# A nanobody against lytic chitin monooxygenase

Our target was lytic chitin monooxygenase from Enterococcus faecalis: HGYVASPGSRAFFGSSAGGNLNTNVGRAQWEPQSIEAPKNTFITGKLASAGVSGFEPLDEQTATRWHKTNITTGPLDITWNLTAQHRTASWDYYITKNGWNPNQPLDIKNFDKIASIDGKQEVPNKVVKQTINIPTDRKGYHVIYAVWGIGDTVNAFYQAIDVNIQ

Our starting nanobody, numbered sequentially rather than by an antibody scheme, was: EVQLVESGGGVVQPGRSLRLSCAASGFTIDDYAMHWVRQAPGKGLEWIGNISPLDDTAYNPSLKSLVTISRDDSTNTLYLQMNSLRAEDTAIYYCARPVYYYPEPSDLFAGFDSWGKGTLVTVSS

Co-folded model of the target and the binder:
């Protein structure tokens, strides 16, 4: 179990620990760390919830619905907070393509994979810090999709991250 | 109408390889994470693995070295390549499409609304 704390994920910003920057977020208000589903659960319109019951409010997708973190292109530091640590297969990161429509359901085919970090079947620390590279051709509202793949189960943890790239 | 049709099963000797096919109609196969699942006689369903819309694969750790999942988007067909078959691989093999959110982790298969009829693989000497 875990969530992305920096840049804060859509789910994390729905919690008090995330400052209640996102409202009406269902279970994410209490447990942003619990978005767990089988690996590759890329159901169109259900990326943010991963199709998990009680997280459906996260799947609303418009240009204005969600709080966005201002970032720049190039190196971006990602911090995960893990409430339960697991053997780790991989950390995968995706970002919306240029020309994506922010007023349509999130579809993984409108994302580029921008990082895959081998977890080496190791159990990570409770705080995981990683650096990914944001492509230099991105500007404006984008979604980063962070996936923590578990090494000894079929599951992953999913975090949508709303950003404004300056 | 959504349909999934598995084929390629049959009787094979231990140590041999076999490729199963799953022909999909009524939807575009590369829009979903397509799964392979099997059921051995007298046992529950066992997840084999999947392939994502971006061609990433994930496998049951106990089967990872023995299986490969692929698809051909031009024929809308999912494949399961199985190598070094053992008697314990005797099962009905299904392909499945997930379209529903999971109410609990123990109900992995409850989120699958489309299943094929399966294809029987028998591994015997």
């Amino acid at each position: 179990h875990g969530y992305v704390a920096s840049p804060g994920s859509r789910a994390f910003f729905g919690s008090s620990a995330g400052g209640n920057l996102n409202t009406n977020v269902g279970r994410a208000q209490w447990e942003p760390q619990s978005i767990e589903a089988p690996k590759n659960t890329f159901i169109t319109g259900k990326l943010a919830s991963a199709g998990v019951s009680g997280f459906e409010p996260l799947d609303e997708q418009t240009a204005t619905r969600w709080h966005k973190t201002n970032i720049t292109t190039g190196p971006l530091d990602i911090t995960w907070n893990l409430t339960a640590q697991h053997r780790t297969a991989s950390w995968d990161y995706y970002i919306t393509k240029n020309g994506w429509n922010p007023n349509q359901p999130l579809d993984i085919k409108n994302f580029d994979k921008i990082a895959s970090i081998d977890g080496k079947q190791e159990v990570p620390n409770k705080v995981v810090k990683q650096t990914i590279n944001i492509p230099t051709d991105r500007k404006g509202y984008h979604v980063i999709y962070a996936v923590w793949g578990i090494g000894d189960t079929v599951n992953a943890f999913y975090q949508a991250i709303d950003v404004n790239i300056q | 109408e959504v349909q999934l049709v598995e084929s390629g099963g049959g009787v094979v000797q231990p140590g041999r390889s076999l490729r199963l096919s799953c022909a999909a109609s009524g939807f575009t196969i590369d829009d979903y994470a397509m799964h392979w699942v099997r059921q051995a006689p007298g046992k529950g369903l066992e997840w084999i693995g999947n392939i994502s819309p971006l061609d990433d694969t994930a496998y049951n750790p106990s089967l990872k070295s023995l299986v490969t999942i692929s698809r051909d988007d031009s024929t809308n067909t999912l494949y399961l390549q199985m190598n070094s078959l053992r008697a314990e691989d005797t099962a009905i093999y299904y392909c499945a499409r997930p379209v529903y959110y999971y109410p609990e982790p123990s109900d992995l298969f409850a989120g699958f609304d489309s299943w094929g009829k399966g294809t029987l693989v028998t591994v015997s000497s």

The site consisted mostly of target loops, including those around Asn40, Gly51 and Lys109, with strands supplying Tyr94 and Lys113. Every structure and outcome here was computed, not measured in an assay. Each step mutated the incumbent, meaning the best binder so far, and was judged against it.

## CDR2 and its neighbours

Step 1 combined p.Pro53Trp and p.Thr57Phe in CDR2. The proline had rested against target Phe42, Ile108 and Lys109, while the threonine had grazed Asn40. The pair was predicted to diminish binding sharply. No reliable pose emerged, so we could only suspect that two large rings were too much to accommodate.

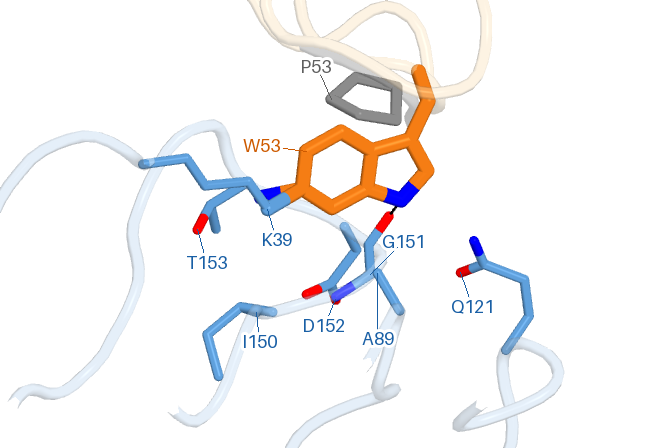
Superposed binders show p.Pro53Trp with target residues including Lys39, Gln121 and Asp152, the old side chain in gray, the new in orange and the target in blue. These views use one predicted model apiece and draw its polar contacts as dashes; only those that persist from model to model count as bonds in the text.

Step 2 tried p.Ser52Asn, where the serine had nestled against target Asn40 and Phe42, and p.Tyr102Asp, where a CDR3 ring had covered target Pro38. Predicted binding fell steeply, and the complex could not be placed with confidence. Crowding at one position or lost packing at the other may have been responsible.

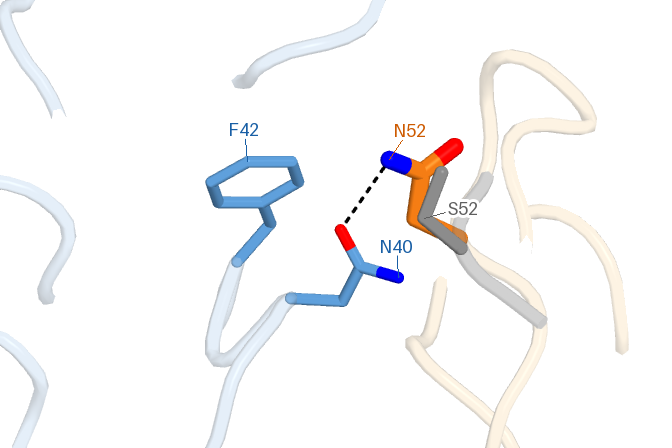
Here p.Ser52Asn appears beside target Asn40 and Phe42.

Step 3 paired p.Ala33His in CDR1 with p.Asp56Thr in CDR2. The alanine had touched target Asn40; the aspartate had hydrogen-bonded to Asn40 and Tyr94 and formed a salt bridge with Lys113. These mutations were predicted to diminish binding greatly, leaving no trustworthy pose. Threonine lacked the charge for that bridge, and histidine needed more room, so either could have mattered.

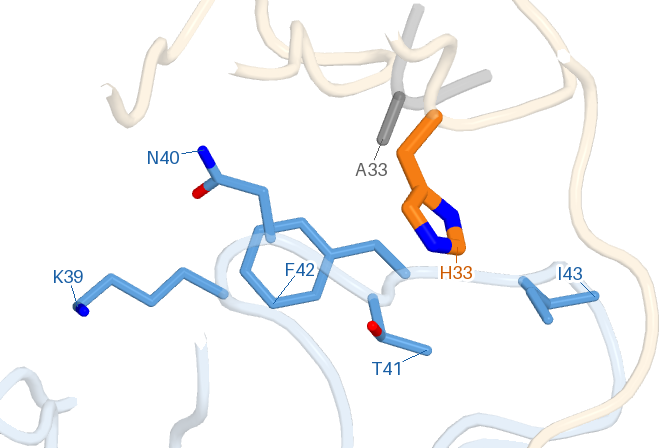
Target residues Lys39 through Ile43 accompany p.Ala33His.

## CDR3 and CDR2 along the target's loops

Step 4, still on the starting design, made p.Ser52Gly and p.Tyr100Asp. The serine had contacted target Asn40 and Phe42, and the CDR3 tyrosine had only brushed Ile43, Lys46 and Gly51. This variant was predicted to boost binding and became the incumbent. Binder Gly52 hardly reached the target, but Asp100 gained a backbone hydrogen bond to target Lys46. Replacing a bulky, underused ring plausibly outweighed the lost packing, although the two mutations were not separated.

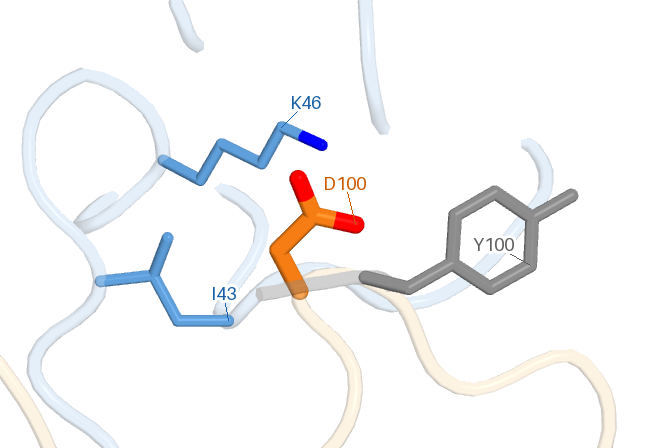
This view shows p.Tyr100Asp with target Ile43 and Lys46.

Step 5 replaced two prolines, through p.Pro53Gln and p.Pro103Tyr. The first had lain against target Phe42 and Ile108; the second, in CDR3, had skimmed target Ser53. Modelled binding got a boost, and both mutations were carried forward. Binder Gln53 hydrogen-bonded to the backbone of target Phe42 while still touching Ile108, and binder Tyr103 made backbone-to-backbone bonds with target Gly51 and Ser53. Proline has no hydrogen-bond donor, so supplying donors at either position may have helped.

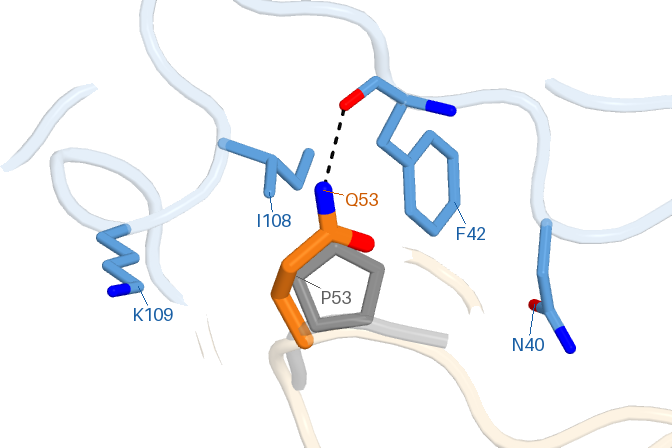
Target Asn40, Phe42, Ile108 and Lys109 surround p.Pro53Gln.

Step 6 introduced p.Asp100Gln and p.Tyr101Gly in CDR3. The aspartate had held the backbone bond to target Lys46, and the tyrosine had scarcely reached Lys46 and Gly51. Predicted binding was about unchanged, so the incumbent stayed. Binder Gln100 kept the bond and added contact with target Ile43, suggesting that a negative charge was unnecessary there.

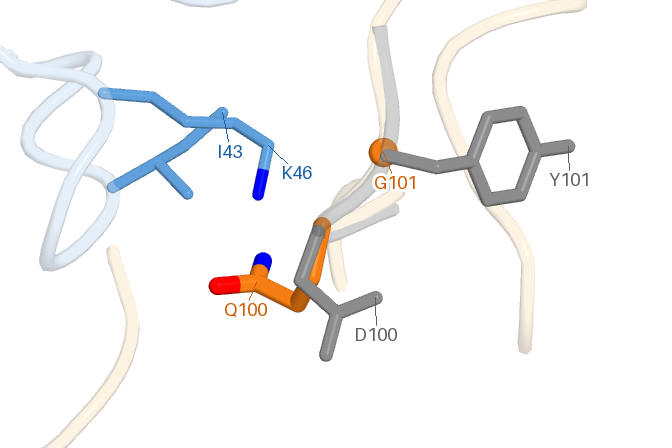
Both p.Asp100Gln and p.Tyr101Gly are drawn with target Ile43 and Lys46.

Step 7 brought p.Leu54Met and p.Asp100Tyr. The CDR2 leucine had sat against target Tyr94 and Ile108, with the aspartate bonded to Lys46. Together they were predicted to diminish binding severely. Methionine kept only the Ile108 contact, and tyrosine lost the Lys46 bond. Perhaps branched leucine fitted its patch better, perhaps the ring disturbed CDR3, or perhaps both applied.

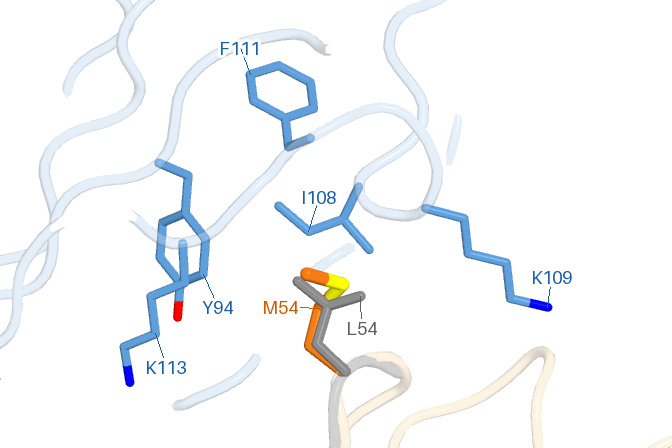
Around p.Leu54Met lie target Tyr94, Ile108, Lys109, Phe111 and Lys113.

Step 8 tested p.Asn50Gly with p.Thr57Phe in CDR2. The asparagine had hydrogen-bonded to target Asn40 and the backbone of Lys39, whereas the threonine had merely brushed Asn40. Computed binding dropped far below the incumbent's, with no dependable pose. Losing those bonds was a tempting explanation, but binder Phe57 had also been present in step 1, so neither mutation could be singled out.

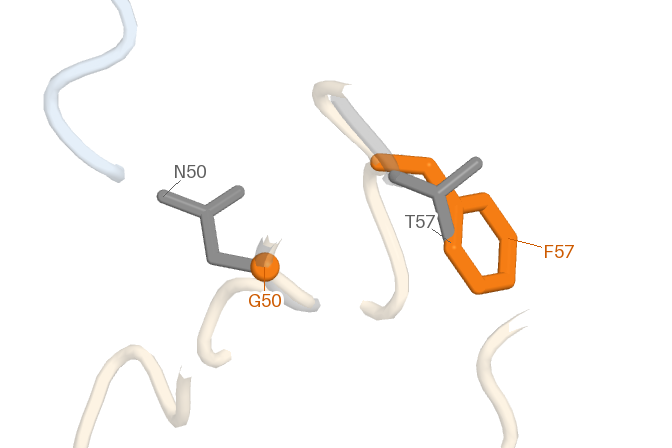
Superposed binders show p.Asn50Gly and p.Thr57Phe, with no target residue drawn.

Step 9 changed two CDR3 rings, with p.Tyr102Asp and p.Tyr103Ser. The first had contacted target Lys46, Gly51, Glu56 and Asp59, hydrogen-bonding to the last; the second had made backbone bonds with target Gly51 and Ser53. The prediction was for greatly diminished binding. Both new residues engaged only target Lys46. An aspartate probably suited that partly acidic surface poorly, and the smaller side chains may have let the loop rearrange.

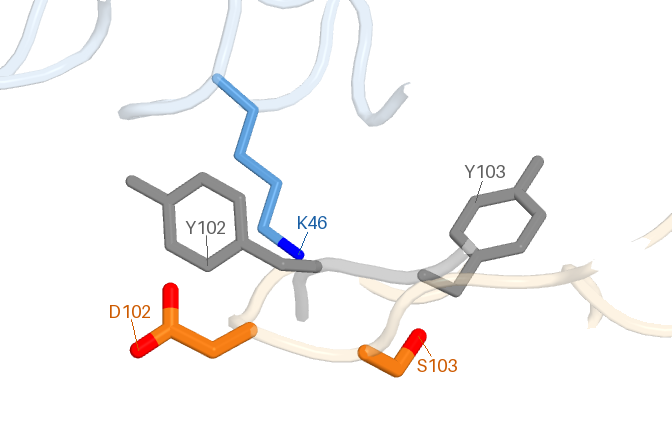
Target Lys46 is shown with p.Tyr102Asp and p.Tyr103Ser on superposed binders.

## From the target's Lys109 across to Glu56

Step 10 combined p.Asp31Glu in CDR1 with p.Gln53Leu. The aspartate had formed a salt bridge with target Lys109, and the glutamine had bonded to the Phe42 backbone and touched Ile108. This was predicted to diminish binding. Binder Glu31 found no lasting contact, and its neighbour Asp30 also lost a salt bridge. Leucine lay against target Ile108 and Lys109 but could not replace glutamine's hydrogen bond. Nonpolar contact apparently did not repay the polar losses.

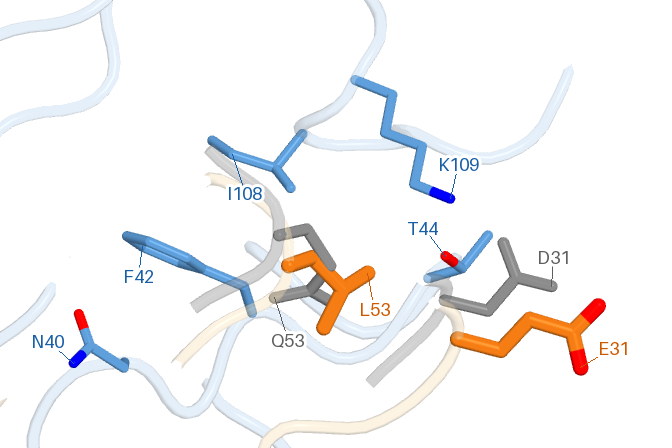
Here p.Gln53Leu and p.Asp31Glu appear with target residues including Phe42, Ile108 and Lys109.

Step 11 made p.Gly52Ser and p.Asp100Gln. The glycine had only grazed target Asn40, while the aspartate had its backbone bond to Lys46. The pair was predicted to boost binding, giving a new incumbent. Serine again fitted against target Asn40 and Phe42, and glutamine added Ile43 while retaining the Lys46 bond. Because that glutamine had brought no net gain in step 6, the serine seemed a likely contributor, though the comparison was indirect.

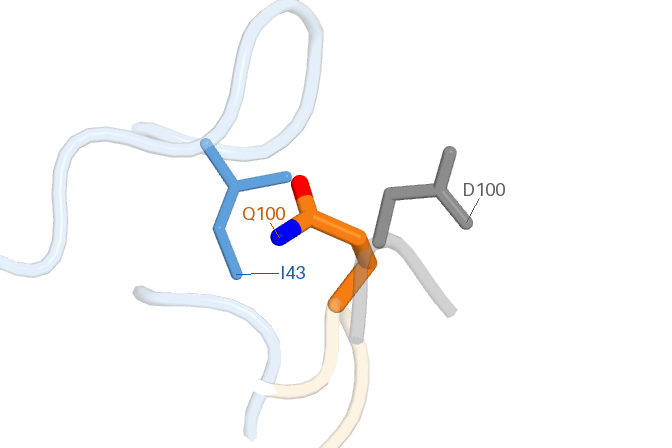
Target Ile43 is drawn beside p.Asp100Gln.

Step 12 tried p.Gln53Tyr and p.Pro105Ile. The glutamine had bonded to target Phe42 and contacted Ile108 and Lys109; the CDR3 proline had just reached Glu36. Modelled binding diminished sharply. The pose shifted, with tyrosine bonding to the backbones of target Ile108 and Lys109 and isoleucine meeting Ala37 and Pro38. Binder Asp30 lost both its links to target Lys109, so the new contacts may have displaced more valuable ones.

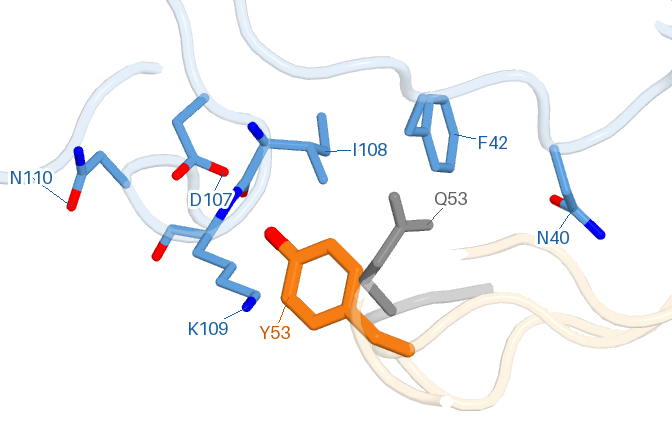
This view places p.Gln53Tyr among target Asn40, Phe42 and Asp107 through Asn110.

Step 13 paired p.Ala33Gln with p.Gln53Ile. The alanine had rested on target Asn40, and the outgoing glutamine had engaged Phe42, Ile108 and Lys109. Binding was predicted to diminish. Binder Gln33 gained bonds to the backbones of target Lys39 and Asn40, but isoleucine offered only packing, and binder Asp30 again let go of target Lys109. As in step 10, losing the Phe42 bond and the hold on Lys109 probably outweighed the gains.

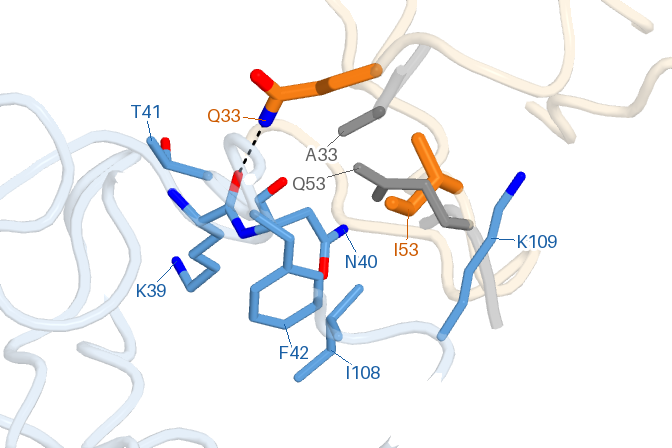
Target residues including Lys39, Asn40, Phe42 and Lys109 frame p.Gln53Ile and p.Ala33Gln.

Step 14 introduced p.Thr28Ala and p.Tyr101Gly. The CDR1 threonine had made no persistent contact, while the tyrosine had touched and hydrogen-bonded to target Ser53 and Glu56. Predicted binding held roughly level, and the incumbent remained. Glycine only skimmed target Ile43, but binder Tyr103 and Pro105 picked up target Pro38 and Val154, respectively. CDR3 may have compensated by settling differently.

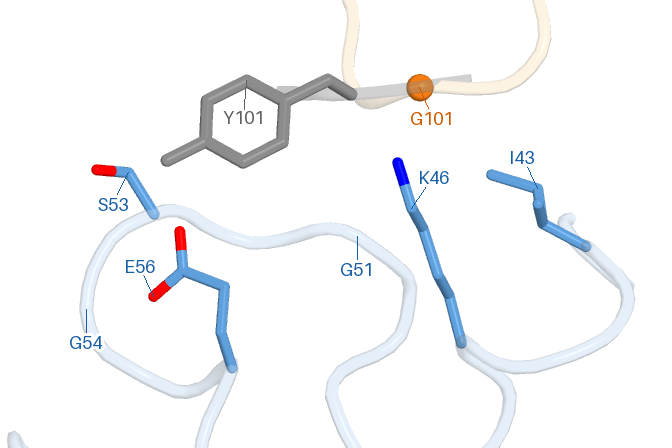
Here p.Tyr101Gly is shown with target residues including Ile43, Ser53 and Glu56.

## The whole interface

The best design in the series came from step 11: EVQLVESGGGVVQPGRSLRLSCAASGFTIDDYAMHWVRQAPGKGLEWIGNISQLDDTAYNPSLKSLVTISRDDSTNTLYLQMNSLRAEDTAIYYCARPVQYYYEPSDLFAGFDSWGKGTLVTVSS

It differed from the start by p.Pro53Gln, p.Tyr100Gln and p.Pro103Tyr, which together were predicted to boost binding greatly, with a confidently modelled interface.

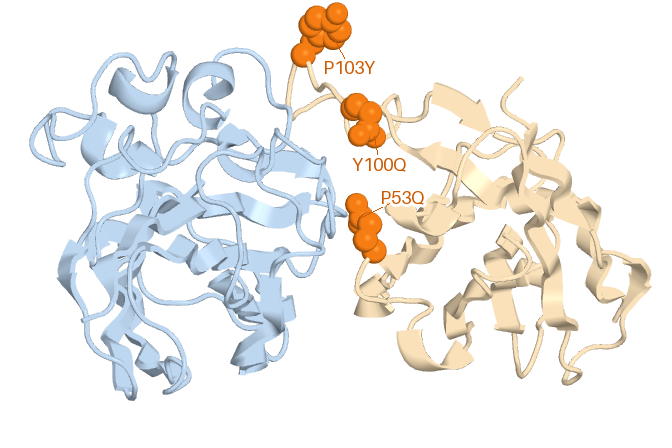
The final complex has the target in pale blue, the binder in pale orange and the side chains differing from the start as orange spheres.

So what did this target want? In CDR2, the predictions favored a small serine at 52, a glutamine at 53 able to bond to the target's Phe42 backbone, and a hydrophobic leucine at 54. Binder Asn50 and Asp56 supplied hydrogen bonds around target Asn40, with the binder's compact Ala33 alongside. Aspartates at binder positions 30 and 31 paired with target Lys109, and the one at 56 with Lys113.

In CDR3, the predictions favored glutamine or aspartate over tyrosine at 100, along with tyrosines at 102 and 103, although Tyr103 made no steady contact in the final model. Position 101 tolerated glycine.

Because mutations came in pairs, the warnings remained tentative. The predictions disfavored variants with aromatic or purely aliphatic replacements at binder position 53, larger residues at 33, phenylalanine at 57 or aspartate at 102.